Scientist: How does a nanobody grip a site made of a largely nonpolar helix face beside a strand bearing both positive and negative charges? The target is a thioredoxin domain-containing protein from Thermofilum.

Target sequence: MRGTERLEEGLSQNGVYVYGAGRWVLSEKIPLDADGFYVVYFSNTMCGACRKFNETWFKLTKELSGATFVVVLCDWFARSCRSETAKRLFEIFDVHVSPTLVFLVRENGKITRMYKHEGTITAEGFLAVFDAFKRALGEK

Starting nanobody: EVQLVESGGGQVETGGSLRLSCQASGSLSSLYLVAWFRQRPGKEREFVATILSNDGSTTYGSSVKGRFTISRDNAKSTVYLQMNSLKPEDTAVYYCYAALRRSESWGQGTQVTVSS

Co-folded model of the target and the binder:
Amino acid sequence: MRGTERLEEGLSQNGVYVYGAGRWVLSEKIPLDADGFYVVYFSNTMCGACRKFNETWFKLTKELSGATFVVVLCDWFARSCRSETAKRLFEIFDVHVSPTLVFLVRENGKITRMYKHEGTITAEGFLAVFDAFKRALGEK
Amino acid sequence: EVQLVESGGGQVETGGSLRLSCQASGSLSSLYLVAWFRQRPGKEREFVATILSNDGSTTYGSSVKGRFTISRDNAKSTVYLQMNSLKPEDTAVYYCYAALRRSESWGQGTQVTVSS
């Protein structure tokens, strides 16, 4: 049952990662300042449920488009985090459950729509929420 | 934590209509969204329609848009899927799904069979 699959090294070290061009890239700053649709995955290295959810997350983020996908990884929430940027995001979004997903839309410099899901979600559930957010963007 | 029970499936001829119901054990306002999925024989589950709890906005899969309508009755804690102009390729088990802040729920499914 242990996950034997390792993704890129960045997903074992605390930090904030953004998906682009087929890979996860460490960001030295909070990558949520541009307008757009974001899906942010808050994870902990010490979280067993997160290890199980990673398979779904990485599969879907490779297949989906129209959002910026972000991973925020600490050892154990903001309390035990070796990345100041990741720690800050855990604090900003008040994350106390892992895995936690935040779907958000930023328009005109403000978050205009947000859904925070605490705990694991199935691929089907992820897609239902994702499609609901994508519709908001496609209207204008 | 929220129970979902589908009903309204059955057999119908091509071009016919059916209305599926999904009754939730609690208030629909406590949910983020309700969706219908279907699983056709030998295929993976696929998205059909979604309704958001807060404003009632809806989304449809491309193969059903214009033929299917999702709606709700908050007093009855029920979400409906009105299926019109049915085709044999709409034959599937239809599942109700709900997302909540800390959980998701699936119904047991209801069979729809469209005969030619």
């Amino acid at each position: 049952m242990r996950g034997t699959e390792r993704l890129e090294e960045g997903l074992s070290q605390n930090g904030v990662y953004v998906y682009g061009a087929g890979r996860w890239v460490l960001s030295e700053k909070i990558p949520l300042d541009a307008d757009g649709f974001y899906v942010v995955y808050f994870s902990n290295t010490m979280c067993g449920a997160c290890r199980k959810f990673n398979e779904t997350w990485f599969k879907l983020t490779k297949e989906l488009s129209g959002a910026t996908f972000v991973v925020v990884l600490c050892d154990w929430f903001a309390r035990s985090c070796r990345s100041e940027t990741a720690k800050r995001l855990f604090e900003i979004f008040d994350v106390h459950v892992s895995p936690t997903l935040v779907f958000l839309v930023r328009e005109n410099g403000k978050i205009t729509r947000m859904y925070k899901h605490e705990g694991t979600i199935t691929a089907e559930g992820f897609l239902a929420v994702f499609d609901a957010f994508k519709r908001a963007l496609g209207e204008k | 934590e929220v129970q979902l029970v589908e009903s309204g499936g059955g057999q119908v001829e091509t071009g016919g209509s059916l209305r599926l119901s999904c009754q939730a054990s609690g208030s629909l306002s406590s949910l983020y969204l309700v969706a219908w999925f279907r699983q056709r024989p030998g295929k993976e589950r696929e998205f059909v329609a979604t309704i958001l709890s807060n404003d009632g906005s809806t989304t449809y899969g491309s193969s059903v848009k214009g033929r299917f309508t999702i709606s709700r009755d908050n007093a009855k804690s029920t979400v409906y899927l009105q299926m019109n102009s049915l085709k044999p390729e709409d034959t599937a088990v239809y599942y109700c799904y709900a997302a909540l802040r800390r959980s998701e729920s699936w119904g047991q499914g209801t069979q729809v069979t469209v005969s030619s």

Colleague: It has to cover nonpolar surface while satisfying nearby polar groups. All structures and changes in binding here are computed, not measured. Numbering runs sequentially along each chain, without an antibody scheme. Mutations are always in the nanobody, and each variant is compared with the template, the best design so far.

Scientist: Take Glu104→Thr in CDR3. The glutamate lies against target Ile121 and Thr122, hydrogen-bonding to Thr122, including its backbone.

Colleague: Computed binding goes down sharply, and no reliable pose emerges. Threonine is short and uncharged, so it probably cannot replace those bonds.

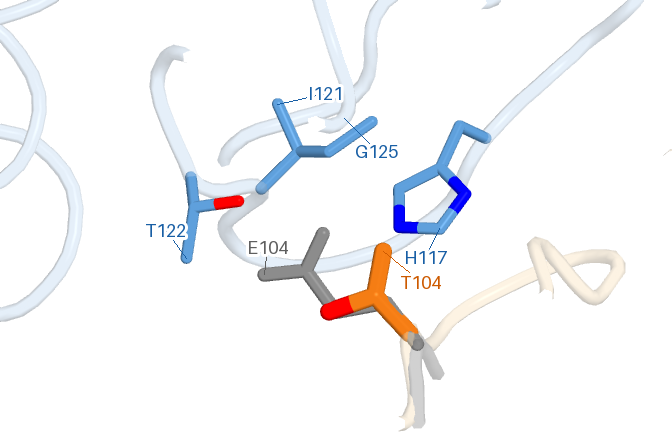
Glu104→Thr overlaid on the template's pose near target Ile121 and Thr122, with the old side chain gray, the new one orange and target residues blue. These views use one predicted model apiece and draw its polar contacts as dashes; some don't hold up in repeat predictions, and the text doesn't count them.

Scientist: What about Asp55→Leu in CDR2? The aspartate just grazes target Arg113.

Colleague: It is a poorer predicted binder, with an uncertain placement. Even a loosely held arginine may favor an acidic neighbor over a greasy one.

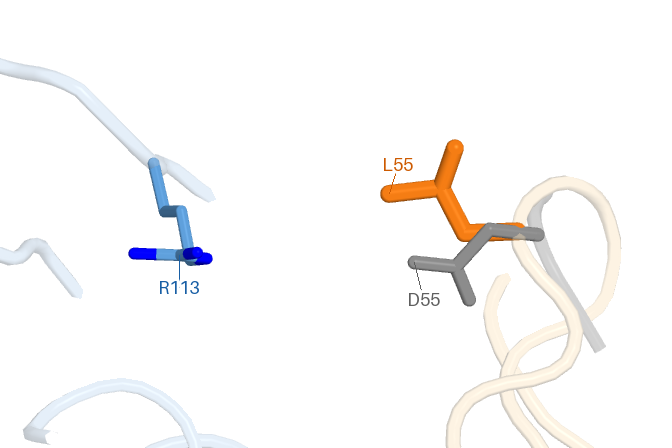
Asp55→Leu beside target Arg113.

Scientist: Tyr32 in CDR1 rests on target Tyr115, Val129 and Phe133. What does Tyr32→Phe do?

Colleague: That is predicted to be beneficial, and it becomes the template. The ring keeps all those neighbors. Presumably this hydrophobic patch suits it better without a hydroxyl, which is costly to shield from water.

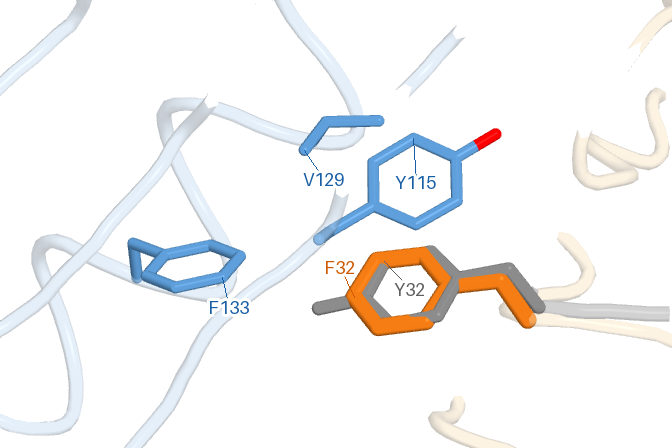
Tyr32→Phe with target Tyr115, Val129 and Phe133.

Scientist: And Phe32→Gly, removing the ring from that patch?

Colleague: Computed binding drops. Glycine only brushes target Tyr115, and the interface shifts. Nanobody Leu33 loses target Ala128, Phe37 loses target Glu124, and Leu52 moves from target Ala132 to Arg113. Nanobody Phe47 and Thr50 pick up target Arg135 and Ala132, respectively, apparently without making up for the ring.

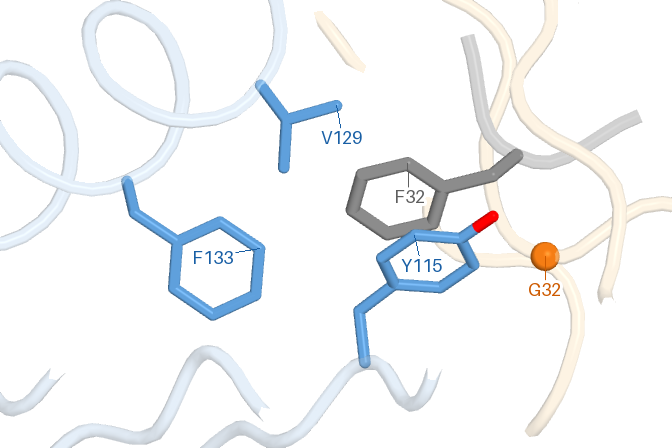
Phe32→Gly with target Tyr115, Val129 and Phe133.

Scientist: Thr59 in CDR2 lightly contacts target Asp131, Ala132 and Arg135. How does Thr59→Tyr fare?

Colleague: The model makes it much less likely to bind and finds no dependable pose. A large ring may crowd the helix, though such light contacts leave the reason unclear.

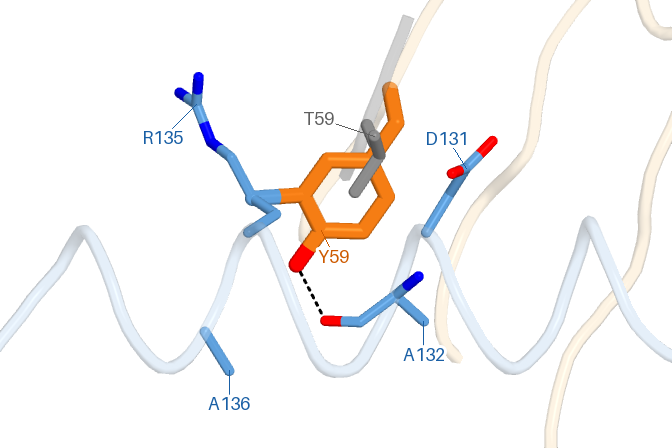
Thr59→Tyr near target Asp131, Ala132 and Arg135.

Scientist: What of Tyr97→Val in CDR3, where the tyrosine lies over target Gly125?

Colleague: It is predicted to be strongly deleterious, with no settled pose. Glycine leaves a bare spot on a helix, which a flat ring can cover and valine probably cannot reach.

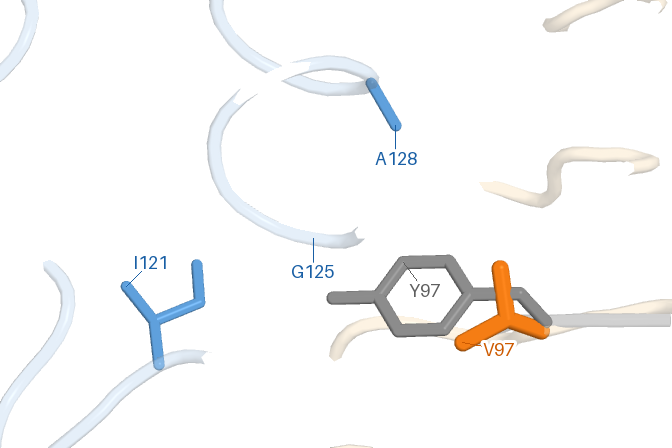
Tyr97→Val overlaid on the template's pose near target Ile121, Gly125 and Ala128.

Scientist: Leu33 in CDR1 nestles against target Ala128 and Val129. Suppose we take Leu33→Asp?

Colleague: That gives a far poorer predicted binder, which cannot be placed with confidence. It would likely bury a charge against hydrocarbon side chains that offer nothing in exchange for lost water.

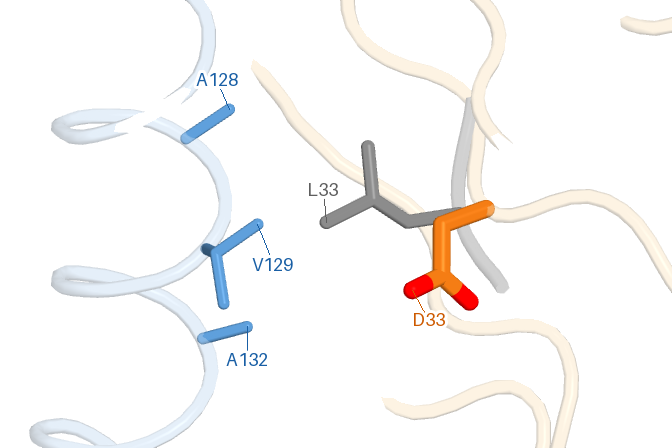
Leu33→Asp overlaid on the template's pose near target Ala128, Val129 and Ala132.

Scientist: Ser103 in CDR3 makes only glancing contact with target His117. What happens with Ser103→Gly?

Colleague: Computed binding goes up substantially, and this becomes the template, keeping Phe32. Gly103 forms a backbone-to-backbone hydrogen bond with target Glu118. Nanobody Arg45 gains a salt bridge to target Glu124, while nanobody Asp55 loses one it had in the previous template, to target Arg113. Glycine's flexibility may let the loop settle against the strand.

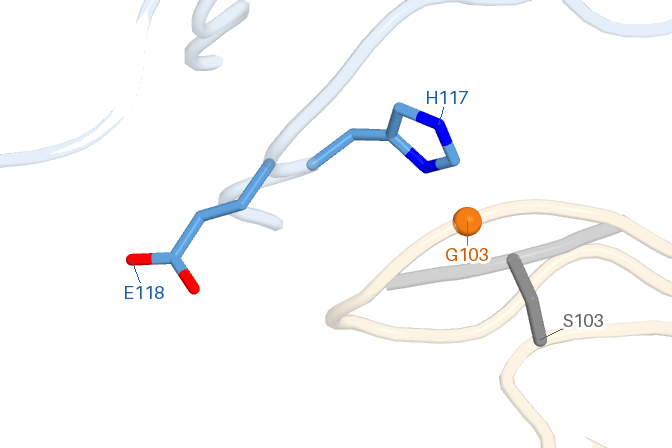
Ser103→Gly beside target His117 and Glu118.

Scientist: And Asn54→Ser in CDR2? The asparagine has no lasting contact with the target.

Colleague: It is predicted to be neutral, so the template stays. Serine makes no consistent contact either, as expected for a small polar swap away from the interface.

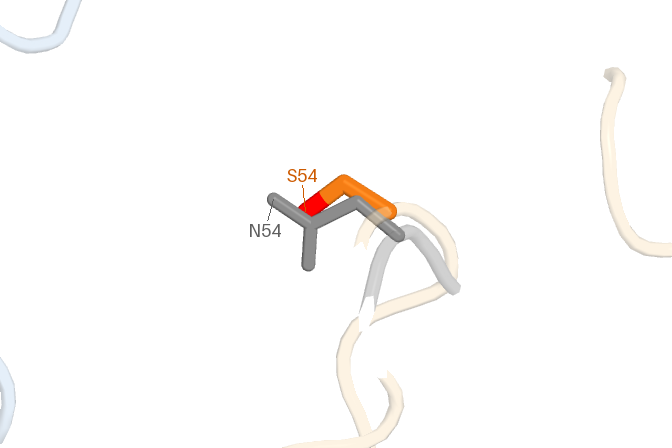
Asn54→Ser, with no target residue close enough to draw.

Scientist: In this template, nearby Thr58 also lacks a stable target contact. What about Thr58→Val?

Colleague: Computed binding is about unchanged, and threonine stays. Valine has a similar shape and only skims target Arg135, probably too little to matter.

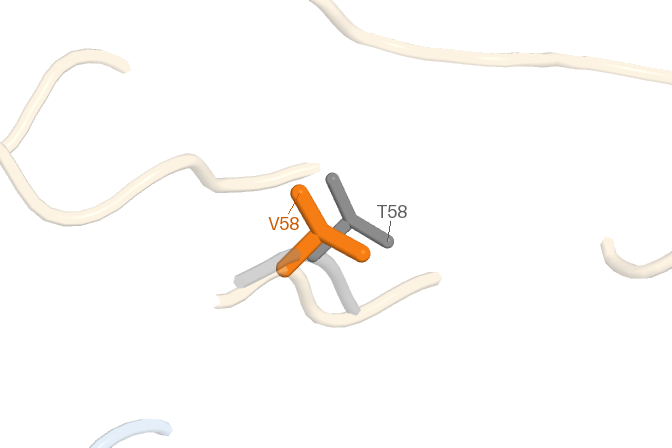
Thr58→Val, with no target residue in drawing range.

Scientist: How does Tyr97→Asn do, replacing the ring over target Gly125 with an amide?

Colleague: By the model, it is far less likely to bind, and its pose is unresolved. Asparagine, like valine, probably leaves that spot uncovered.

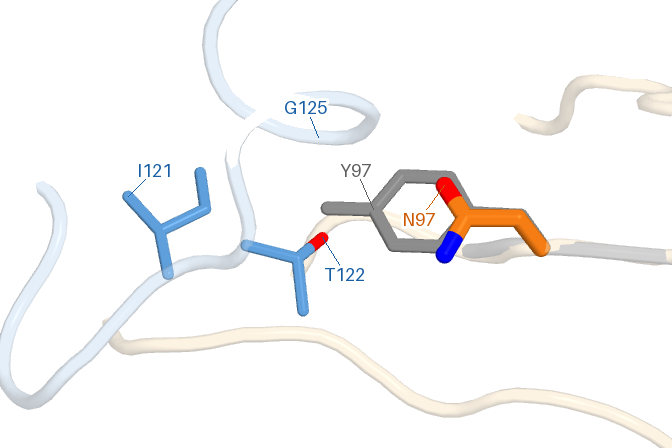
Tyr97→Asn overlaid on the template's pose near target Ile121, Thr122 and Gly125.

Scientist: Glu104→Asp keeps the charge of the residue that touches target Ile121 and hydrogen-bonds to Thr122. What is the result?

Colleague: Computed binding falls steeply, with no trustworthy pose. Aspartate is one methylene shorter, which suggests that the carboxylate needs glutamate's reach.

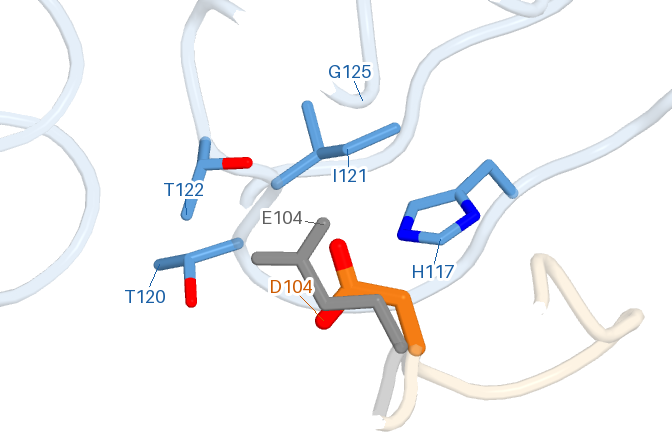
Glu104→Asp near target His117, Ile121 and Thr122.

Scientist: Arg102 in CDR3 leans on target Glu118 and forms a salt bridge with it. What does Arg102→Tyr bring?

Colleague: A poorer predicted binder. Tyrosine still rests against that glutamate, but the salt bridge is gone, so the positive charge seems to contribute.

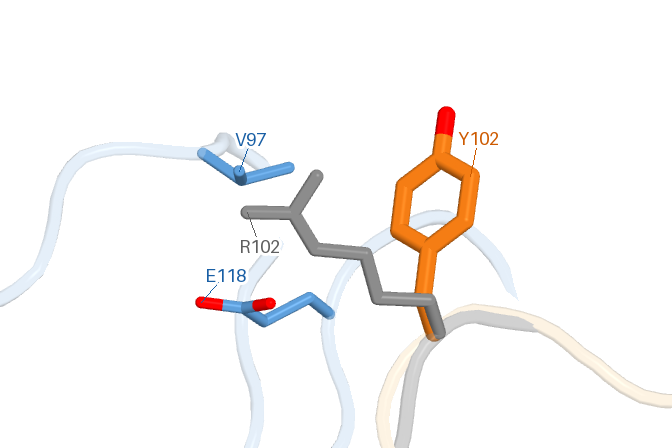
Arg102→Tyr near target Val97 and Glu118.

Scientist: What about Glu104→Trp, a large ring in place of the acid that meets target Ile121 and Thr122?

Colleague: The prediction is severely deleterious, without a convincing pose. Tryptophan cannot accept hydrogen bonds as a carboxylate does, and its bulk may not fit.

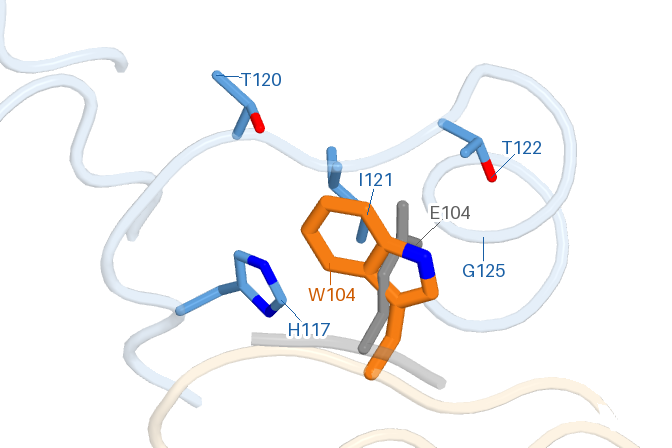
Glu104→Trp near target Thr120, Ile121 and Thr122.

Scientist: And Tyr97→Gln, putting a longer amide where the ring covers target Gly125?

Colleague: It is a much poorer predicted binder, with no clear placement. Taken with valine and asparagine, this points to a need for tyrosine's broad surface, although no other aromatic residue is compared.

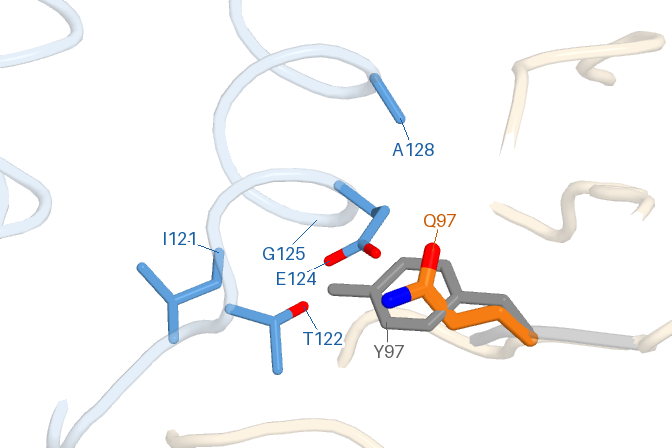
Tyr97→Gln overlaid on the template's pose near target Glu124, Gly125 and Ala128.

Scientist: Glu104→Met roughly preserves the length of the side chain against target Ile121 and Thr122. How does it compare?

Colleague: Computed binding goes down heavily, and the pose is again uncertain. Methionine has reach without charge, and aspartate has charge without reach, so the position appears to need both.

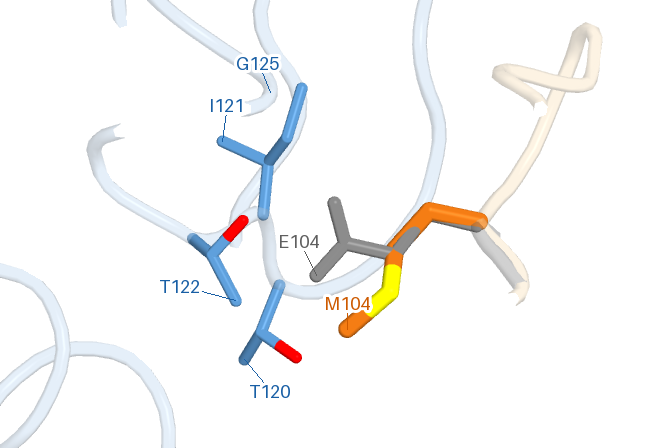
Glu104→Met near target Thr120, Ile121 and Thr122.

Scientist: Leu100 in CDR3 makes backbone hydrogen bonds with target Tyr115 and His117. What follows from Leu100→Ala?

Colleague: The variant is more likely to bind, by the model, and becomes the template. Alanine keeps those bonds. Nanobody Arg101 now packs against target Glu118, while nanobody Gly103 loses its bond to that residue, so that bond is apparently dispensable. A smaller side chain may ease the loop's fit, but the contacts do not settle why.

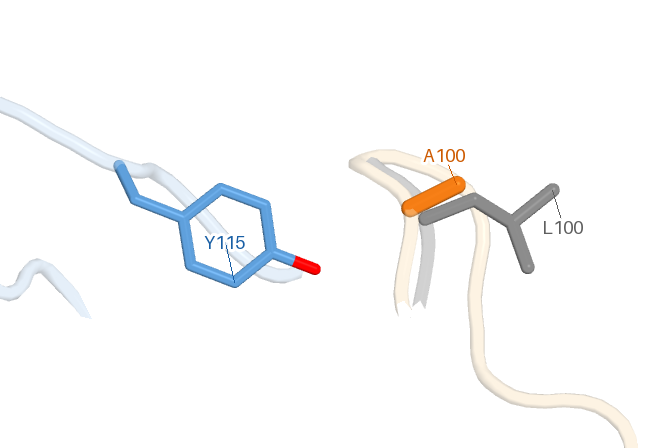
Leu100→Ala beside target Tyr115.

Scientist: Which design comes out best overall?

Colleague: The one carrying Tyr32→Phe/Leu100→Ala/Ser103→Gly. It is a far better predicted binder than the start, with a confidently modelled interface.

Its sequence: EVQLVESGGGQVETGGSLRLSCQASGSLSSLFLVAWFRQRPGKEREFVATILSNDGSTTYGSSVKGRFTISRDNAKSTVYLQMNSLKPEDTAVYYCYAAARRGESWGQGTQVTVSS

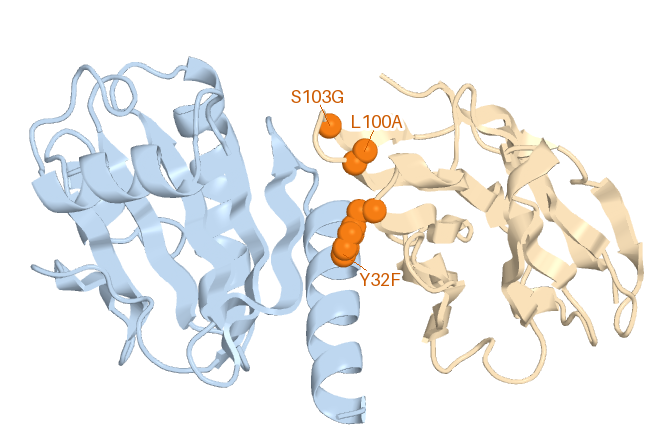
The final complex, with the target pale blue, the nanobody pale orange and side chains that differ from the start as orange spheres.

Scientist: So what does this target want from a binder?

Colleague: The predictions favor nonpolar cover for the helix and its surroundings: nanobody Phe32 on target Tyr115, Val129 and Phe133, Leu33 on target Ala128 and Val129, and Tyr97 over target Gly125. At the polar edge, they favor Glu104 bonding to target Thr122 and Arg102 pairing with target Glu118, which nanobody Arg101 also engages. Small residues at nanobody positions 100 and 103 suit the loop along the strand, while 54 and 58 tolerate conservative swaps.

They argue against removing the rings at nanobody positions 32 and 97, putting an acid at 33, leucine at 55 or a bulky ring at 59, and giving up the charge at 102 or either the charge or the length of Glu104.